Side-chain changes in a minibinder against FlaF

The starting design is a helical minibinder of 63 residues that lays its first helix across a mostly helical face of FlaF, a flagellar biosynthesis regulatory protein from Pseudomonadota.

Target sequence: MTTTASKMIETYASAQSEGESLRDTEARALLNCAARMEKVQKESGNMQGYIDAIRHNQQLWTIFQVSLGEADNKLPKELKVTLLNLSRFVDKVSLRAQTEYNPGLLSSLIDINRHIAAGLSVKPKAEAAMTAMHEHYQAVATSA

Starting sequence: MSAPPSGESAAERRFKYMALRALYRAMRREGISSEEAEEILRSQWRGLFPSLEEFDEFFRRIQ

The two are predicted to dock like this:
Amino acid sequence: MTTTASKMIETYASAQSEGESLRDTEARALLNCAARMEKVQKESGNMQGYIDAIRHNQQLWTIFQVSLGEADNKLPKELKVTLLNLSRFVDKVSLRAQTEYNPGLLSSLIDINRHIAAGLSVKPKAEAAMTAMHEHYQAVATSA
Amino acid sequence: MSAPPSGESAAERRFKYMALRALYRAMRREGISSEEAEEILRSQWRGLFPSLEEFDEFFRRIQ
């Protein structure tokens, strides 16, 4: 075994033989929903596709809400609260978007999905992408 | 929603950062002021950050 980073990757990979595939599945589902919403955001006149994309995303977040409420969910309490608050924003915006045709509202839903998916999809093969993203965050934080 | 591995790894810190940033951005889009959004996030700092100083640095970065 080698550096702290290598040990963390090994520990993460070890826990990943089953749990990481769930996180990868969740991240992929979030990104698929974001992509569907982004597509219908550009397709004027496709009301059925617009409604379907929003509803599929709501269904995914409902699954997340149930998972966050399970007694054996080991996420820190405050992170659970954060994710539940996000799900409430998703519900609110989704209802508004279905009540009135407003593709601009989908940008909020897409943003939430992409942030959460990015947080879930930390993988060894993505080390270069993570380094670039980390440097981007540091650059934003240090440049005034 | 799957729980990350035990202990706070770099991956767990990143997930926390991305979730909190998403929540801040969502609050701002709903018209919540930066000051009010900060107070909402700050009320949770002890369970999210090892120190108030780290919360303050995080919040400065996401603005």

The binder's Phe15 sits among target Leu79, Leu83, Gly119 and Leu120, while its Met18, Arg21, Ala22 and Arg25 gather around target His115. Salt bridges link binder Arg25 to target Asp111 and binder Glu30 to target Arg96. All structures here are predictions, and every shift in binding is computed from them, not measured. Each variant is made from, and compared with, the best design so far, called the parent sequence.

1. What does M18Y+L20H+M27L do? It gives a predicted loss. Binder Tyr18 keeps methionine's contacts and adds target Ala118, His20 forms a hydrogen bond to target Thr82, and position 27 stays off the interface. These added contacts do not explain the loss.

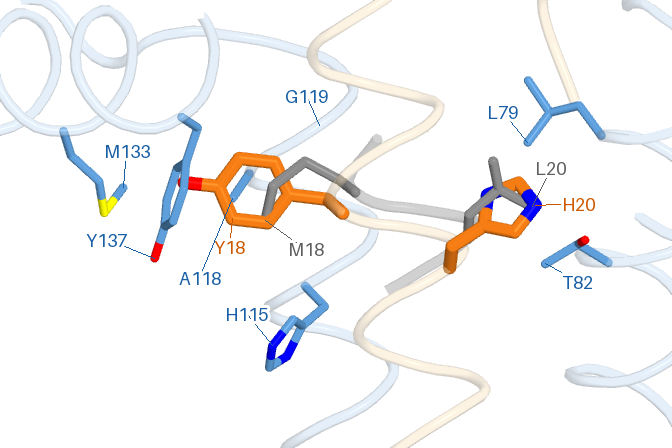
M18Y and L20H near target Thr82, His115 and Ala118, with old side chains in gray, new ones in orange and target residues in blue. These views use one predicted model apiece and draw its polar contacts as dashes; the description keeps to bonds found in a majority of the models.

2. How does A11Y+A19W+E30V fare? It is expected to be a much weaker binder, and it cannot be placed reliably. Binder Ala19 lies close to target Leu83, Leu86 and Ile116, probably leaving no room for tryptophan. Valine also cannot replace the salt bridge of binder Glu30.

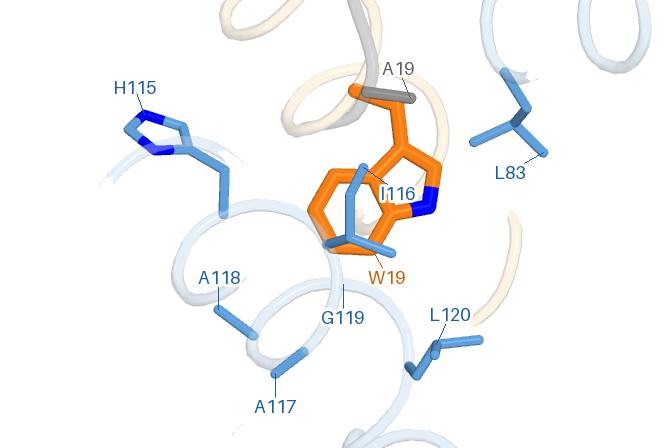
A19W, overlaid on the parent's pose, near target Leu83, Ile116 and Leu120.

3. Does P5A+R25M+L48I help? It is predicted to be harmful. Binder Met25 still touches target Asp111 and His115 but has no charge for the salt bridge, a likely cost despite new hydrogen bonds elsewhere. Binder Ile48 keeps the contact with target Glu78, and position 5 remains unengaged.

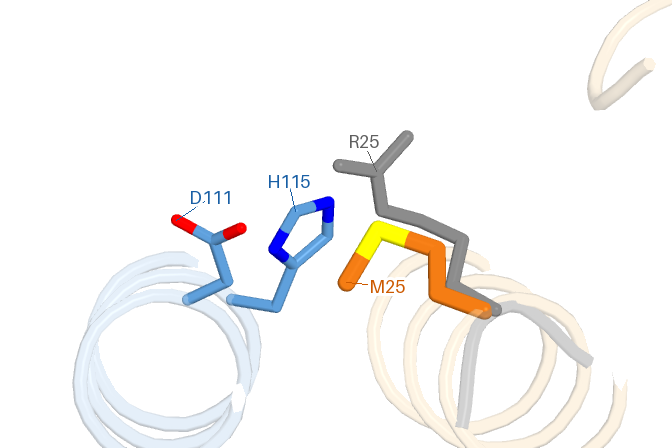
R25M beside target Asp111 and His115.

4. What comes of P5L+F15L+Q44D? The result is a predicted gain, and this becomes the parent sequence. Binder Leu15 holds target Leu79, Gly119 and Leu120 but releases Leu83, while the binder shifts and its Glu12 meets target Pro76. Neither other changed residue makes a lasting contact. The smaller leucine may seat the helix better, though its effect is not isolated.

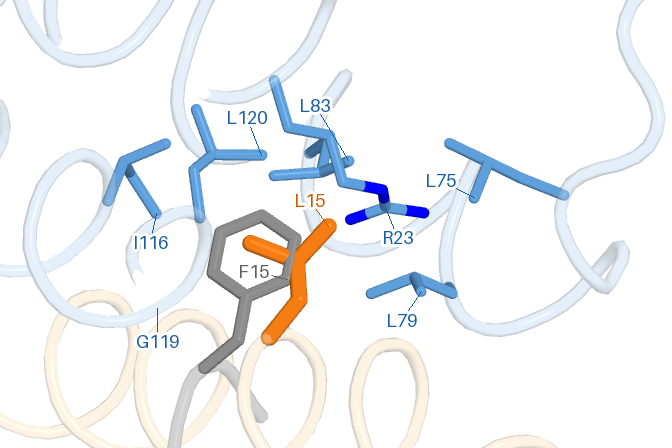
F15L among target Leu79, Leu83, Gly119 and Leu120.

5. Is L15M+A19L+M27Y an improvement? No, it is expected to be a weaker binder. Binder Leu19 presses against target Thr82, Leu83, Leu86 and Ile116, but Met15 loses target Leu79 and Tyr27 finds no partner. Binder residues 20, 22 and 23 also shed contacts, suggesting that bulk at 19 props the helix away.

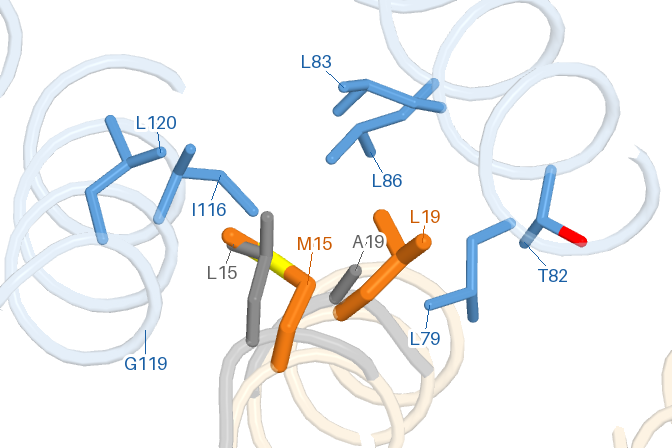
L15M and A19L with target Leu79, Thr82, Leu83, Leu86 and Ile116.

6. What about K16R+A22V+L48I? This is a predicted loss. Binder Arg16 gains target Glu78, Leu79 and Thr82, and Val22 adds target Asp111 and Ile112. However, the binder moves, its Ile48 only grazes the surface, and its Arg21 loses the hydrogen bond to target His115. Branched valine may crowd a spot that suits alanine.

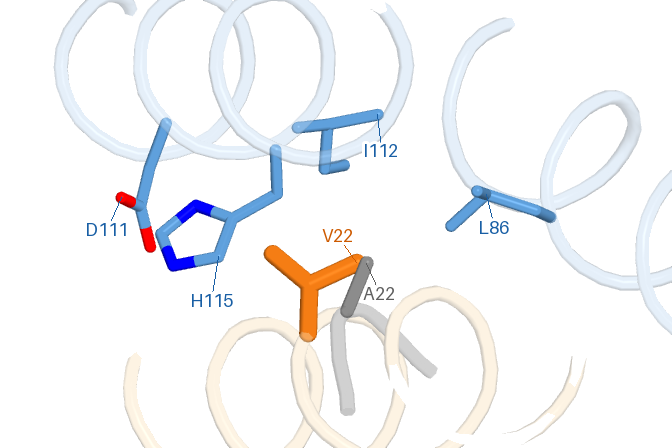
A22V with target Leu86, Asp111, Ile112 and His115.

7. Where does R14P+L15F+A19V lead? It leads to a large predicted loss. Binder Phe15 and Val19 both reach more of the hydrophobic patch, including target Leu83 and Ile116. Yet Pro14 gives up arginine's hydrogen bond to the backbone of target Ser121, and proline, lacking a backbone NH, may disturb the binder's helix.

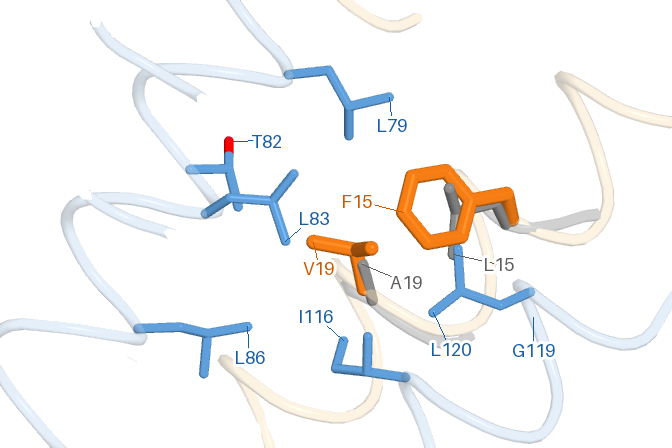
L15F and A19V near target Leu79, Leu83 and Ile116, with the parent overlaid on the new pose.

8. How does M18W+R29Q+R42K compare? It is expected to be a stronger binder and takes over as the parent sequence. Binder Trp18 covers target His115, Ala118 and Gly119 as methionine does, and its broad ring plausibly suits the shallow surface left by alanine and glycine. Binder Gln29 trades a salt bridge with target Asp111 for a hydrogen bond to target Ser108, while position 42 stays out of contact. The credit cannot be divided among them.

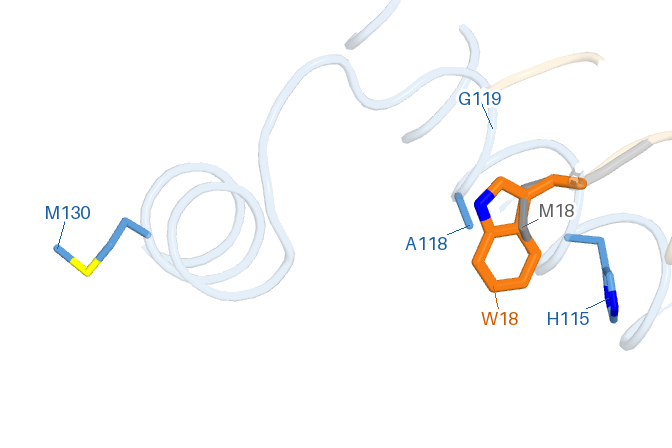
M18W against target His115, Ala118 and Gly119.

9. What is the effect of W18A+Q29R+W45Y? It is predicted to be very harmful. Binder Ala18 only brushes the surface that tryptophan covers, and Arg29 lacks the hydrogen bond to target Ser108. A new hydrogen bond from binder Tyr45 to target Asn85 apparently cannot compensate.

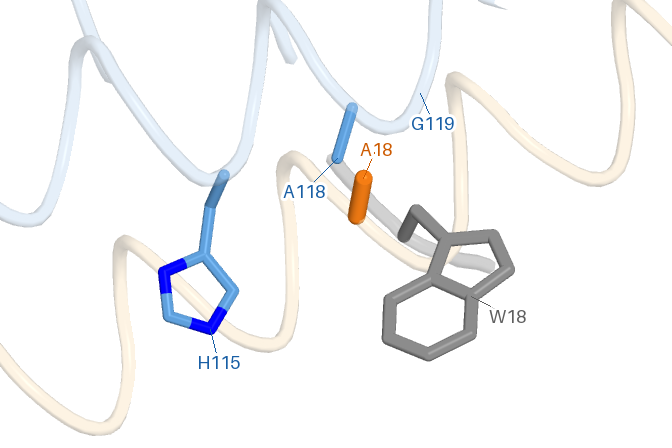
W18A opposite target His115, Ala118 and Gly119.

10. And Q29R+W45Y+D56K? It brings a predicted loss. The binder shifts, again exchanging its hydrogen bond with target Ser108 for one with Asn85, and its Lys56 makes no lasting contact. The loss is milder than in the previous variant, which shares two of these changes, suggesting that binder Trp18 matters.

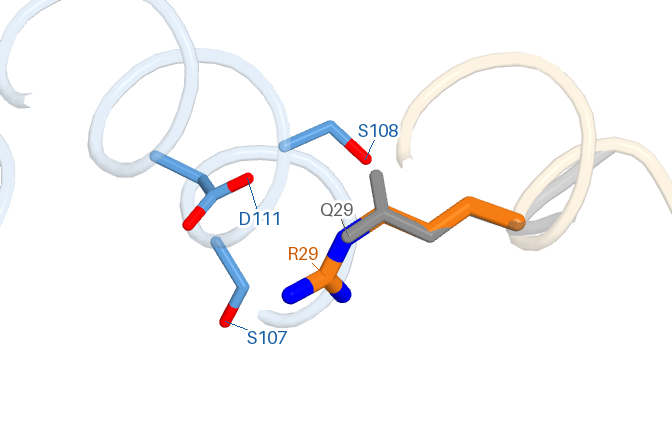
Q29R near target Ser107, Ser108 and Asp111, with the parent overlaid on the new pose.

11. Does R14M+R25Y+E30Y suit this surface? No, the predicted loss is large. Binder Met14 drops the hydrogen bonds to the backbone of target Ala118 and Ser121. The tyrosines remove the parent's salt bridges to target Asp111 and Lys92, and the pose moves. Nonpolar contact seems a poor substitute for these polar links.

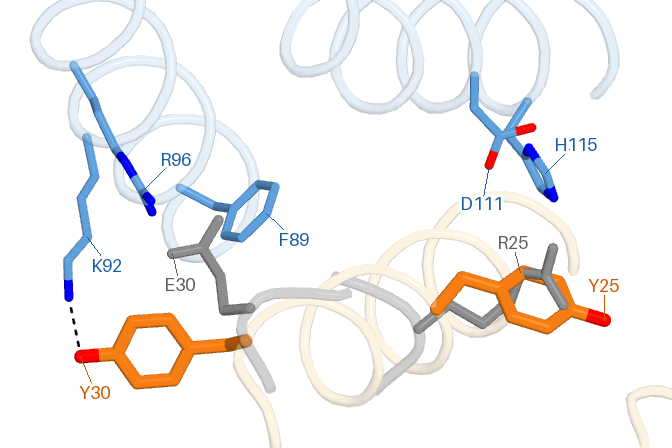
E30Y and R25Y with target Phe89, Lys92, Asp111 and His115.

12. What happens with R14E+L15A+L23Q? Much weaker binding is predicted, with no dependable placement. Judging from the parent, binder Glu14 cannot donate arginine's hydrogen bonds, while Ala15 and Gln23 probably offer less hydrophobic cover to target Leu79, Leu120 and Leu86.

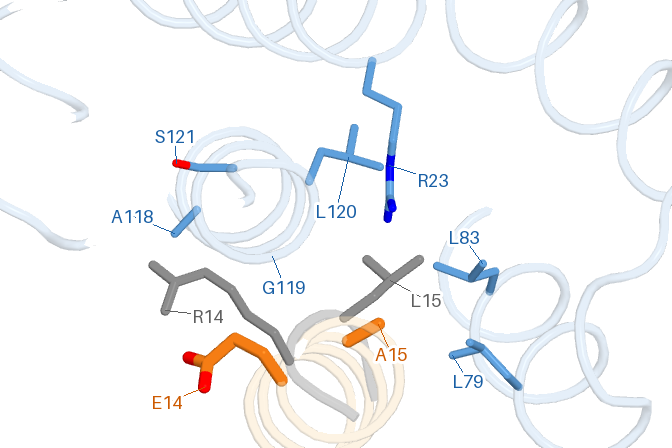
L15A and R14E, overlaid on the parent's pose, near target Leu79, Ala118, Leu120 and Ser121.

13. How does E12M+A26V+Q29I turn out? It is predicted to be harmless but no better, so the parent sequence stays. Binder Met12 adds target Leu75 and Val26 adds target Ile112, while Ile29 leaves target Ser108 for Phe89. The extra hydrophobic contact may offset the lost hydrogen bond.

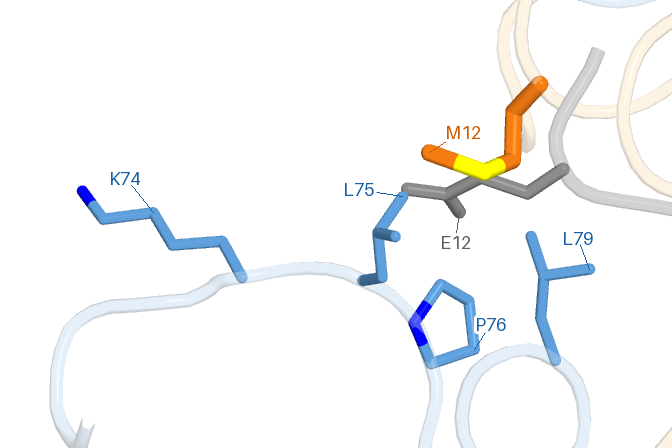
E12M beside target Leu75 and Pro76.

14. What does E12M+A26I+G47Q bring? It brings a large predicted loss. Binder Met12 and Ile26 have the same partners as their counterparts in the previous variant, and Gln47 meets target Glu78. But the binder shifts, parting its Leu20 from target Thr82 and its Gln29 from target Ser108. Since Met12 appears tolerable, bulk at 26 or 47 is the likelier cause.

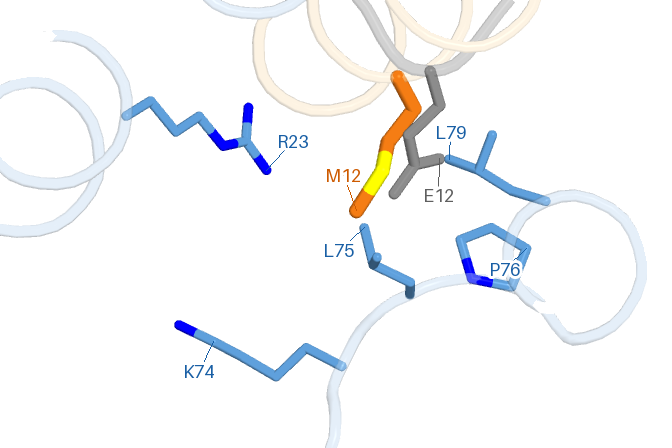
E12M with target Lys74, Leu75, Pro76 and Leu79.

15. Is E12Q+R14W+W18S useful? It is expected to be a far weaker binder. Binder Gln12 stays on target Pro76, but Trp14 keeps the hydrogen bond to target Ala118 without that to Ser121, and Ser18 scarcely reaches the surface. The altered pose also puts binder Asp44 near target Glu78, where like charges may repel.

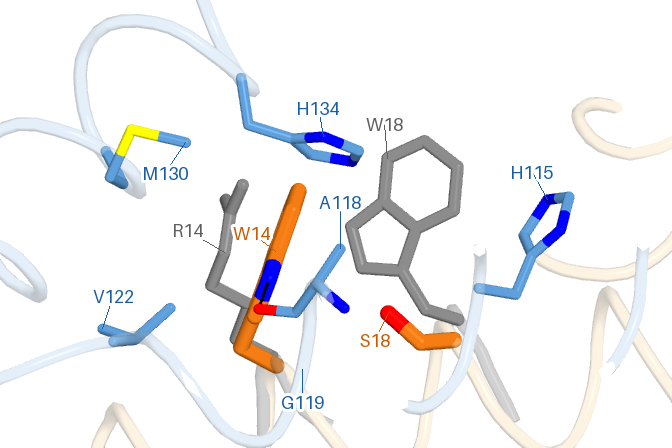
R14W and W18S near target His115, Ala118, Gly119 and Val122, with the parent overlaid on the new pose.

16. What follows from A22R+Q29M+G47S? A large predicted loss follows, and the pose is uncertain. Binder Ala22 faces target Leu86 and His115, where a long, charged arginine probably cannot fit. Methionine would also forfeit the hydrogen bond of binder Gln29.

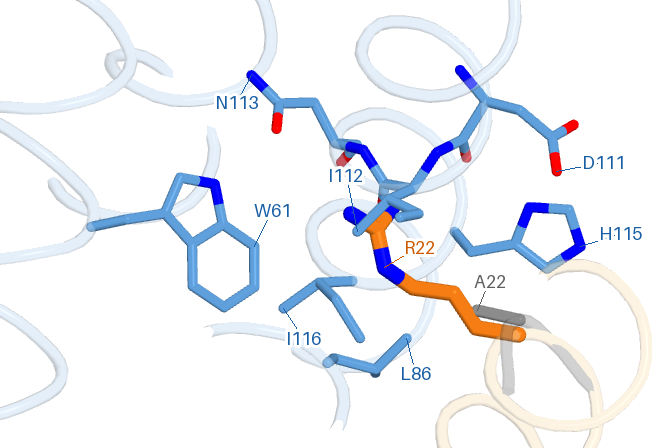
A22R, overlaid on the parent's pose, among target Leu86, Ile112 and His115.

17. How does E12D+L15F+A22Y do? It is predicted to be very harmful, and no reliable complex emerges. The starting design accommodates Phe15, so crowding by binder Tyr22 is a likelier explanation, though untested alone.

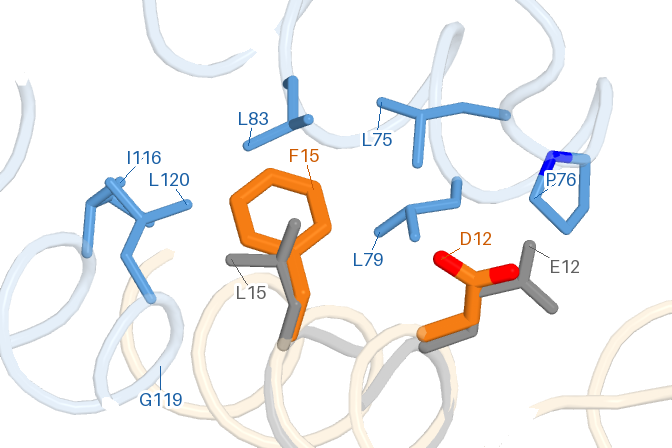
L15F and E12D, overlaid on the parent's pose, near target Pro76, Leu79 and Leu120.

18. What of A11L+K16I+A22W? It is expected to be a much weaker binder, without a trustworthy pose. Binder positions 11 and 16 only skim the target in the parent, so suspicion again falls on a large side chain at 22.

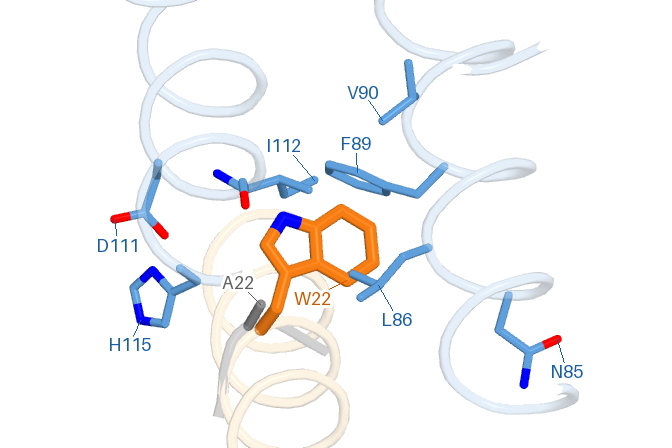
A22W, overlaid on the parent's pose, among target Leu86, Phe89, Ile112 and His115.

The best design overall is variant 8, which carries P5L+F15L+Q44D and M18W+R29Q+R42K. Its interface is modelled with confidence, and it is expected to be a much stronger binder than the starting design.

Final sequence: MSAPLSGESAAERRLKYWALRALYRAMRQEGISSEEAEEILKSDWRGLFPSLEEFDEFFRRIQ

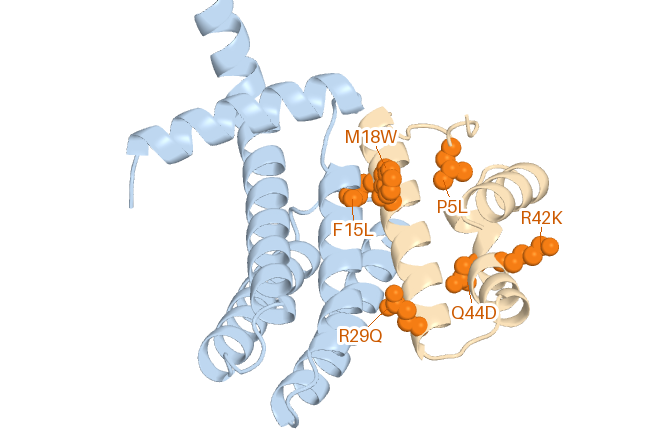
The whole final complex, with the target in pale blue, the binder in pale orange and side chains that differ from the start as orange spheres.

The predictions favor a binder whose first helix carries the interface, with side chains sized to the surface. That means leucine at 15 against target Leu79 and Leu120, tryptophan at 18 over target His115, Ala118 and Gly119, and leucines at 20 and 23 by target Thr82. Polar links surround this core: binder Arg14 to the target backbone, Arg21 to target His115, Arg25 to target Asp111, and Glu30 to target Lys92. Binder positions 12 and 29 appear more adaptable, and 26 accepts alanine or valine.

Because the changes come in groups, these preferences are inferences. The predictions argue against shrinking binder Trp18, stripping the charges at 14, 25 and 30, and above all enlarging Ala19 or Ala22. Every variant that enlarges either alanine is a predicted loss, even when the new side chain touches more of the target.